Scientist: A lysine on one of the target's helices faces a row of acidic binder side chains. The target is a DUF1330 domain-containing protein from Alphaproteobacteria, and the partner is a 91-residue minibinder.

The target sequence is: MSALFISRVTIKDQAKFQEYLRLSKELASKYGAKLLGSGNTPRALSGSHAPHQLAVVVSFPSMDELDRWHDSEDYQALIPLRQDASDQEITVYQMAN

The starting binder is: DNNEHLSLAELAELAEHYYNIALGFYRQLVDAARRLAASTDGDERRRLENEMQAADILIYIHLDEMEDAIIDYEDKATGSGGLLRAARRRR

A model of the two together, with the target as the first chain:
């Protein structure tokens, strides 16, 4: 049963954010992550949420793989860069296949 | 490798798919730049700059996916077993 990873992103430093994207994608791909989609110019049709600039939607083969990736020493070491580069609101969901 | 089940034809189509997405965001970037050049309103200019920044990131993301599909195509076509991807991604 796959897992869904959704991040709503505000960019603070573009060069650092590109570096974070490069490093985090390389690592996440080892856990089977795949980009499902992304978009910009968000517009709320209902409800409210913090302002942001773009969203990224990623799948993992399972919640276990997502958790192993997120809890890995290598990913945890990227979090300071992620925080310097951006503000991200990240939510994960269990999906039925 | 996430794409090892795809045929050569499917990998080529995947690369083209990502290229077309990146081209779409590039056109958004150019349009926002043209509107910024014509704008004198500070709030509008800030919104356009943010739109350009986001579009630039989305171009980067999708060109990177396209490059991965191309690398996967080359690895499959040459039978390199993923060595080509490892060498190229370390750069």
């Amino acid at each position: 049963m796959s897992a869904l990873f959704i991040s709503r992103v505000t960019i603070k430093d573009q060069a650092k954010f590109q570096e974070y994207l490069r490093l985090s994608k390389e690592l996440a791909s080892k856990y089977g992550a795949k980009l499902l989609g992304s978009g910009n110019t968000p517009r709320a049709l209902s409800g409210s949420h913090a302002p942001h600039q773009l969203a990224v939607v990623v799948s993992f083969p399972s919640m276990d793989e997502l958790d192993r990736w997120h809890d890995s020493e290598d990913y945890q070491a990227l979090i300071p860069l992620r925080q310097d580069a951006s503000d991200q609101e990240i939510t994960v969901y269990q999906m039925a296949n | 490798d996430n794409n090892e089940h795809l045929s050569l034809a499917e990998l080529a189509e995947l690369a083209e798919h990502y290229y077309n997405i990146a081209l779409g965001f590039y056109r958004q970037l150019v349009d926002a730049a043209r509107r910024l050049a014509a704008s004198t309103d500070g709030d509008e200019r800030r919104r356009l700059e943010n739109e350009m920044q986001a579009a630039d990131i989305l171009i980067y993301i999708h060109l990177d996916e396209m490059e991965d599909a191309i690398i996967d195509y080359e690895d499959k076509a040459t039978g390199s077993g993923g060595l080509l991807r490892a060498a190229r991604r370390r750069r």

How do they meet?

Colleague: The structures and binding effects here are inferred by computation, not observed. That lysine is target K25, paired with D64, E65 and D68 on the binder's second helix. On the same helix, I57 rests among target I11, F17, Q18, L21 and L54, while L58 lies against the target strand at G39 and N40.

Scientist: What happens when the binder takes F25H and Y60Q?

Colleague: The calculation has no real preference, so the parent sequence stays. Binder H25 only grazes target N40, where phenylalanine packed. Q60 trades contact with target L21 for hydrogen bonds to Q18, and binder D64 loses its salt bridge. Gains and losses may cancel.

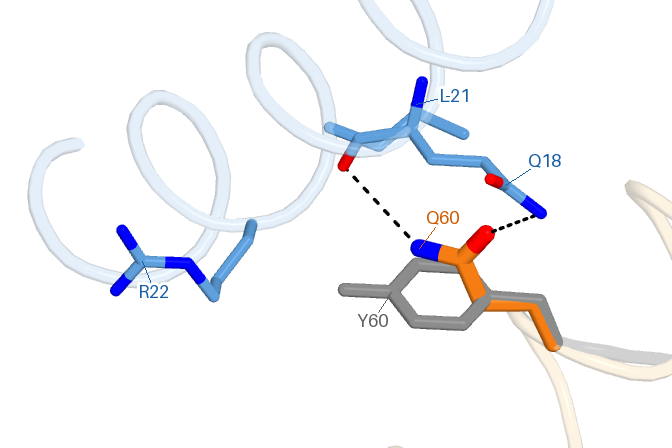
Y60Q near target Q18, L21 and R22, with the old side chain gray, the new one orange and target residues blue. These views use one predicted model apiece and draw its polar contacts as dashes; the text follows the consensus of the predictions, so the two can differ.

Scientist: And A9E, I61M and E74L?

Colleague: Again about level, and not kept. Flexible M61 reaches beyond target L21 to L35 and V56, with no evident benefit. Binder positions 9 and 74 make no steady contact.

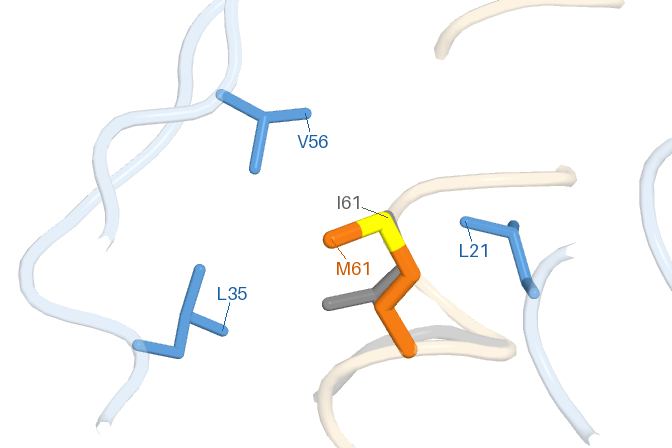
I61M with target L21, L35 and V56.

Scientist: How about A54S with R88Y?

Colleague: That design is favored by the calculation and becomes the parent sequence. Alanine barely reached the target, whereas serine hydrogen-bonds to target N40 and packs against N40 and L54. A small hydroxyl plausibly suits the neighboring amide. Binder position 88 makes no steady contact, but neither swap is tested alone.

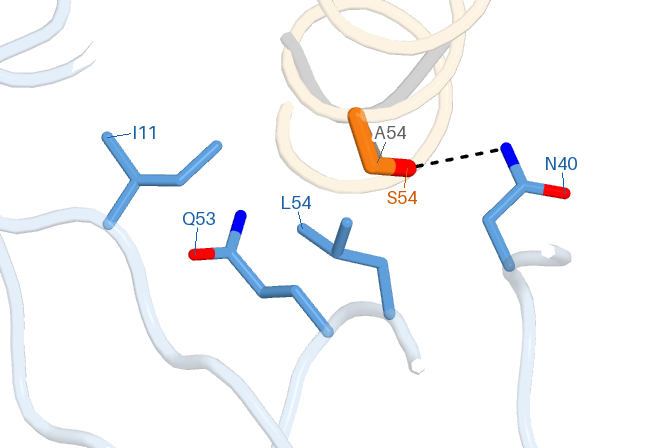
A54S with target I11, N40, Q53 and L54.

Scientist: What do D1S, Y18H and I57W do on top of that?

Colleague: The calculation favors them, and all three carry forward into the new parent sequence. W57 covers the same target residues as isoleucine, I11, Q14, F17, Q18 and L21, and adds a hydrogen bond to Q14, which binder Q53 and D56 stop bonding. Binder L58 gains target L54, and binder H62 engages target L35 and S38. S1 and H18 have no steady contacts, though the credit can't be divided.

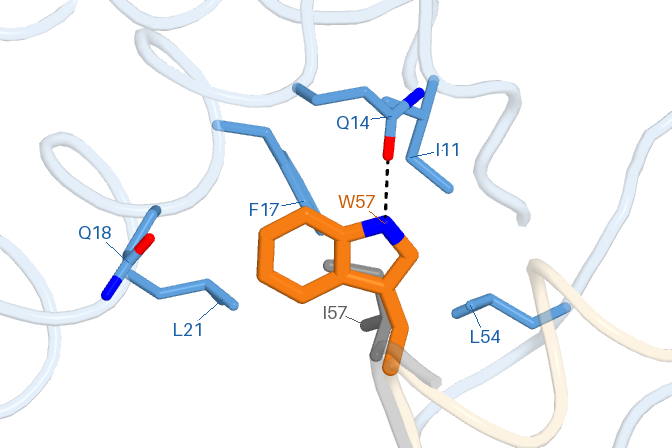
I57W with target I11, Q14, F17, Q18, L21 and L54.

Scientist: Suppose the next design has E51I, W57I and L63A.

Colleague: It comes out about even, leaving the parent sequence in place. I57 still fills the largely hydrophobic patch, and binder Q53 picks up target I11 and Q14, perhaps compensating for the missing ring. Binder position 51 touches target T41 either way, and 63 has no steady contact.

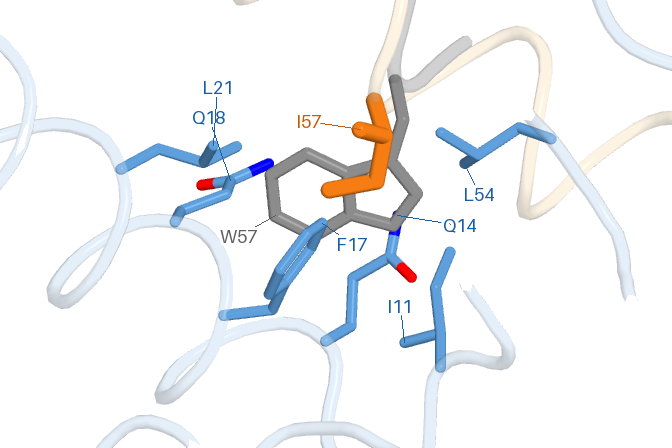
W57I with target I11, Q14, F17, Q18, L21 and L54.

Scientist: What about N2Y, Y60E and H62Y?

Colleague: Strongly disfavored by the calculation, and dropped. Y2 moves to target K34, giving up asparagine's contact with G32 and its bond to the A33 backbone. E60 bonds to target Q18 but leaves L21, while Y62 retains target L35 and S38. The lost loop contact or a charge beside leucine might hurt, but the contacts don't single out a cause.

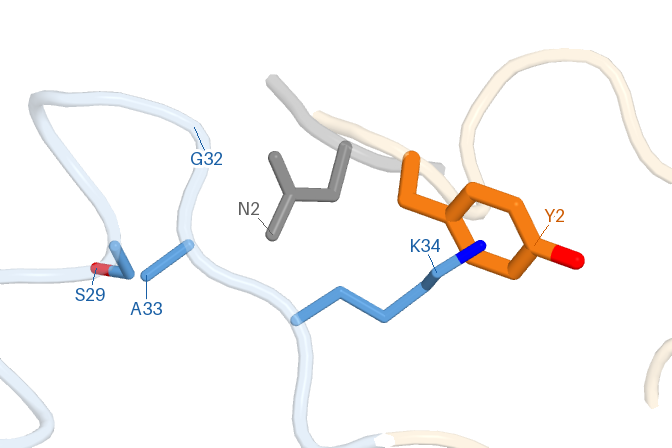
N2Y with target S29, G32, A33 and K34.

Scientist: And N50A, D64Y and E65F?

Colleague: The calculation heavily disfavors that design. Both aromatics pack against target K25, with Y64 also reaching R22 and F65 retaining L35, but the salt bridges from both positions vanish. Packing probably can't replace charge pairing here. Binder position 50 loses only a faint touch on target Q53.

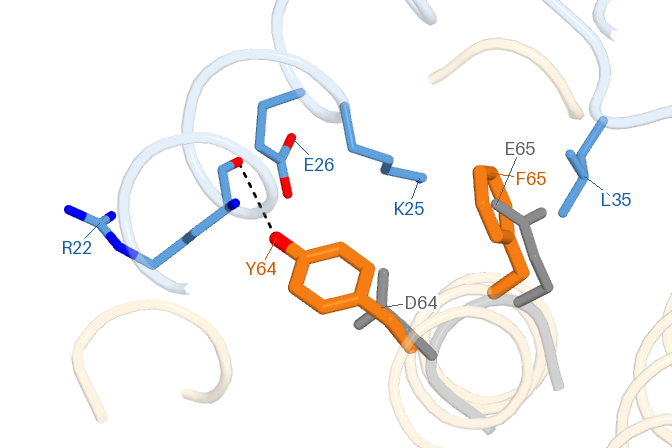
D64Y and E65F with target R22, K25, E26 and L35.

Scientist: How do E51A and Q53F fare?

Colleague: Neither favored nor disfavored, so they aren't kept. Binder F53 exchanges a hydrogen bond to the target's own Q53 for packing against that residue, I11 and Q14. A51 nearly lets go of target T41, and binder Q28 loses its bond to target N40. The extra packing may offset those losses.

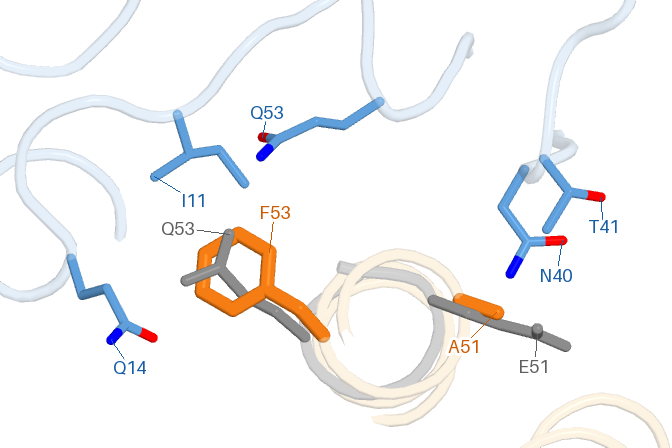
Q53F and E51A with target I11, Q14, N40, T41 and Q53.

Scientist: What if F25W accompanies W57I?

Colleague: That pair is disfavored by the calculation. Binder W25 presses on target G39 and N40, which phenylalanine only brushed, while binder L58 loses target S38 and L54. I57 gives up target L21 and the bond to Q14. Since an earlier design tolerated I57, crowding by W25 is the likelier cause.

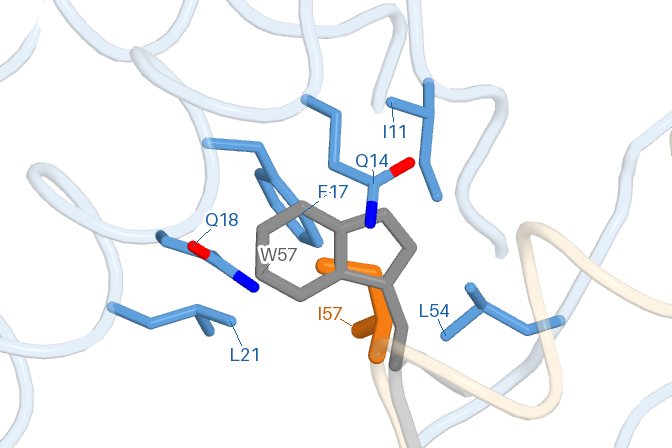
W57I with target I11, Q14, F17, Q18, L21 and L54.

Scientist: And W57I with D56S?

Colleague: The calculation sees little difference, and the parent sequence stands. I57 again loses target L21 and the Q14 bond, but gains L54. Binder S56 merely skims target Q14, where aspartate had no steady contact. That adds to the suspicion about W25.

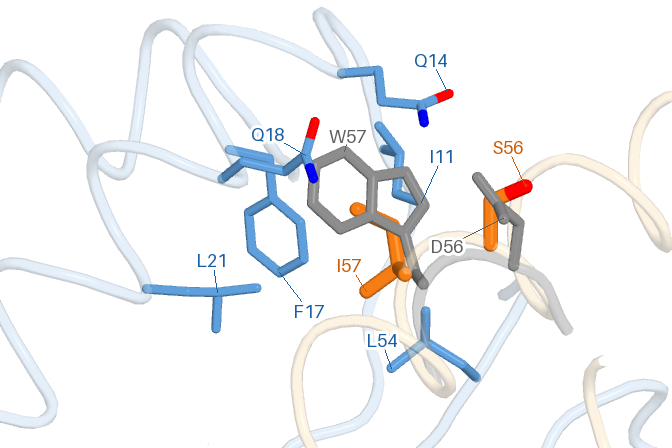
W57I and D56S with target I11, Q14, F17, Q18, L21 and L54.

Scientist: What comes of L58E and D64E?

Colleague: They are sharply disfavored by the calculation. E58 forms hydrogen bonds along target S38, G39 and N40 but loses leucine's packing on L54, and binder S54 loses its N40 bond. Burying a carboxylate may cost more than the new bonds return. E64 keeps its charge yet hardly reaches target K25, so either swap could be responsible.

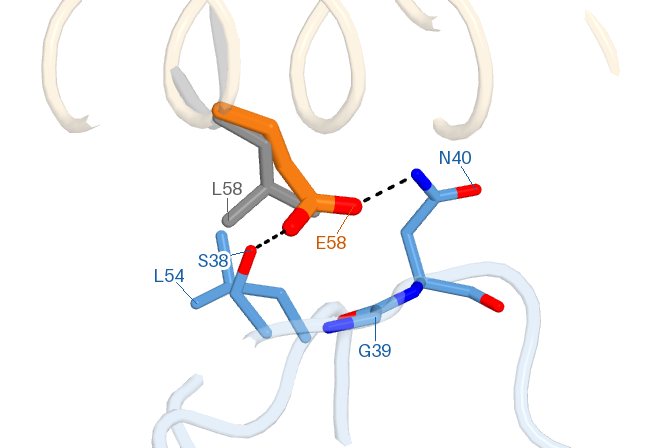
L58E with target S38, G39, N40 and L54.

Scientist: Then E51R, L58M and E65L?

Colleague: The calculation disfavors these by a wide margin. M58 holds target S38, G39 and L54 but loses N40, and R51 slips off target T41. L65 keeps target L35 but cannot form a salt bridge with K25. That missing charge is a plausible contributor, though it isn't isolated.

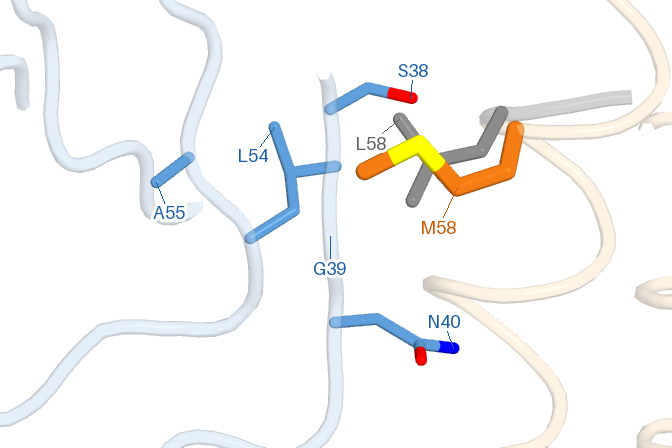
L58M with target S38, G39, N40, L54 and A55.

Scientist: What about E49R with W57I?

Colleague: It's a draw in the calculation, so nothing carries forward. Binder position 49 has no steady contact with either charge. I57 trades target L21 for L54, and binder D56 takes over the hydrogen bond to target Q14.

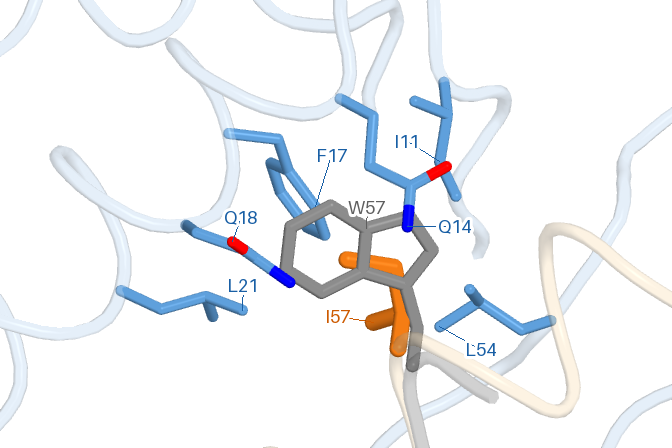
W57I with target I11, Q14, F17, Q18, L21 and L54.

Scientist: And E51I, W57I and Y60F together?

Colleague: Roughly equal to the parent sequence, which stays. F60 packs on target Q18 and L21 as tyrosine did, so the hydroxyl looks dispensable. I51 keeps target T41, I57 occupies the hydrophobic patch, and binder Q53 bonds to target Q14.

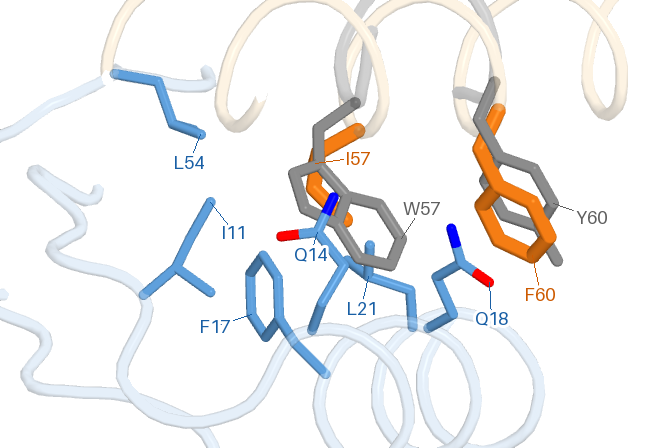
W57I and Y60F with target I11, Q14, F17, Q18, L21 and L54.

Scientist: How does F25W do with L58I?

Colleague: The design is strongly disfavored by the calculation. I58 stays on the target strand from S38 to N40 but loses L54, and binder W25 again moves onto G39 and N40. Isoleucine branches closer to the backbone than leucine and may fit poorly, especially beside a larger ring.

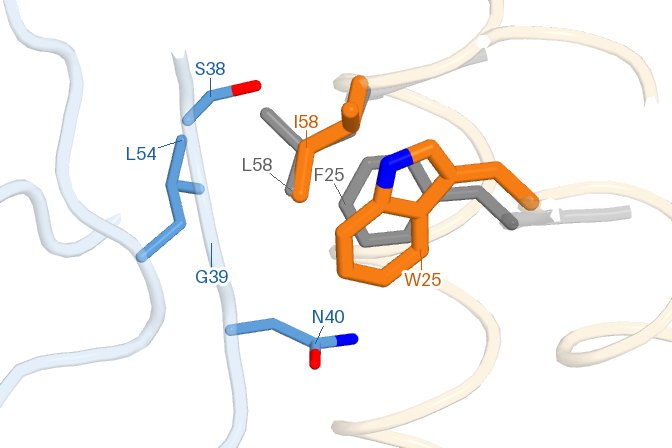
L58I and F25W with target S38, G39, N40 and L54.

Scientist: What do you get for I61F and E65K?

Colleague: Another design the calculation heavily disfavors. F61 adds target L35 to L21, but K65 barely meets L35 and puts a positive charge where glutamate paired with target K25. Binder W57 also loses its bond to target Q14. Both the reversed charge and the rigid ring could contribute.

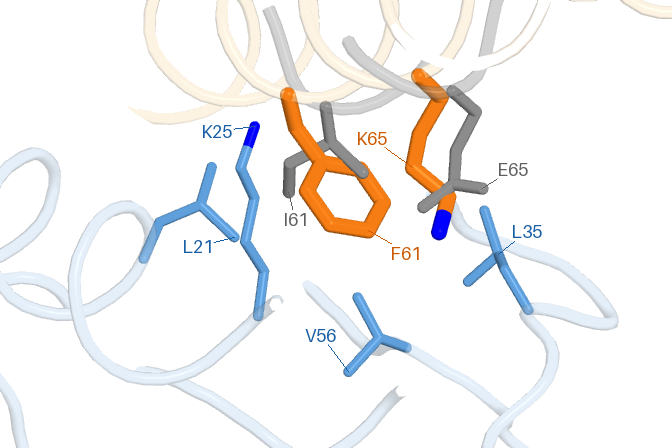
I61F and E65K with target L21, K25, L35 and V56.

Scientist: And F25W with I61R?

Colleague: Disfavored by the calculation, and steeply. R61 leaves target L21 for L35 and K25, bringing like charges together. Binder W25 bonds to target S38 and packs on G39 and N40, but binder L58 loses target N40 and L54. The new contacts seem to displace better ones.

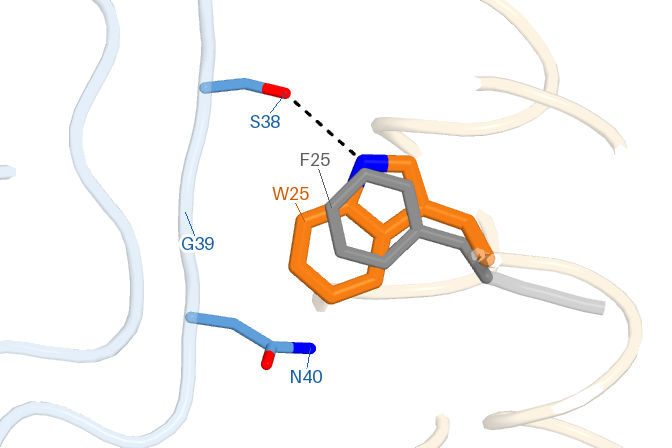
F25W with target S38, G39 and N40.

Scientist: What about N50Q and A55L?

Colleague: The calculation disfavors them, though less severely. Q50 now packs on target Q53, and L55 on target N40, where the shorter residues barely reached. Meanwhile binder Q28 loses its bond to N40, S54 its packing there, and E51 its contact with target T41. The added bulk may crowd this corner.

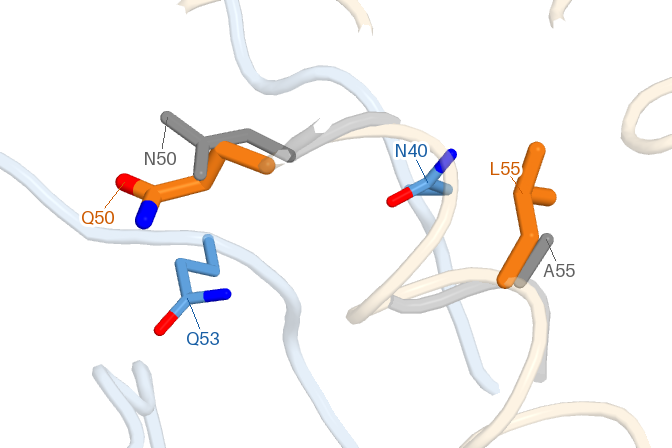
N50Q and A55L with target N40 and Q53.

Scientist: And E49Q, S54A and A77P?

Colleague: That design is disfavored by the calculation. Binder A54 still touches target Q53 and L54 but loses N40, hydrogen bond included. This fits the earlier gain with serine. Binder positions 49 and 77 make no steady contact, although proline could disturb the helix, so serine's role remains an inference.

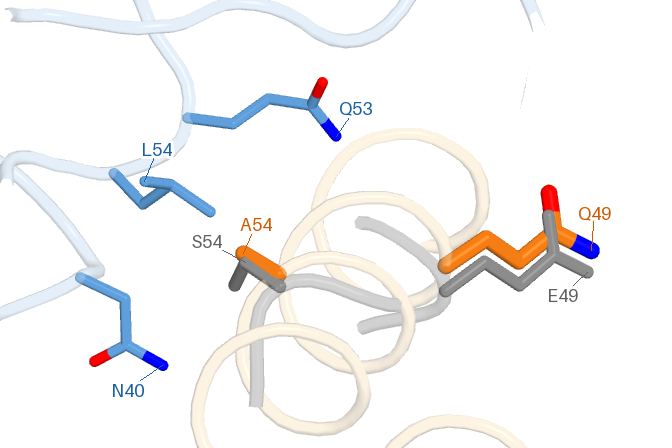
S54A and E49Q with target N40, Q53 and L54.

Scientist: Which design is best overall?

Colleague: The parent sequence carrying D1S, Y18H, A54S, I57W and R88Y. The calculation greatly favors it over the start and predicts its interface with confidence, though real binding is unknown.

Its sequence is: SNNEHLSLAELAELAEHHYNIALGFYRQLVDAARRLAASTDGDERRRLENEMQSADWLIYIHLDEMEDAIIDYEDKATGSGGLLRAAYRRR

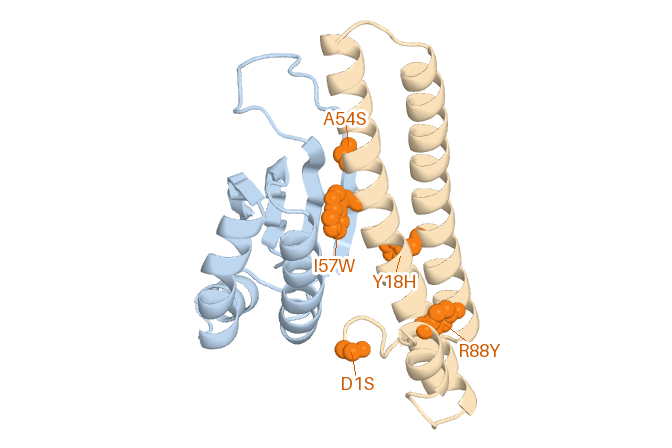
The final complex, with the target pale blue, the binder pale orange and side chains that differ from the start as orange spheres.

Scientist: So what does this target want from a binder?

Colleague: The predictions favor a helix that combines hydrophobic packing with well-placed polar groups. Binder position 57 suits a hydrophobe against target I11 and F17, with tryptophan and isoleucine faring similarly in most comparisons. Leucine is preferred at 58, against target S38 to N40 and L54, and a small serine at 54, bonding to target N40. Position 61 accepts isoleucine or methionine against target L21. Acids at 64, 65 and 68 pair with target K25, while binder N2 and H62 add hydrogen bonds to target A33 and S38. Binder positions 51, 53 and 60 allow some variety.

Most of the warnings come from combined swaps. Still, the predictions argue against replacing binder L58, D64 or E65, adding positive charge near target K25, or crowding target N40 with tryptophan at binder position 25 or leucine at 55.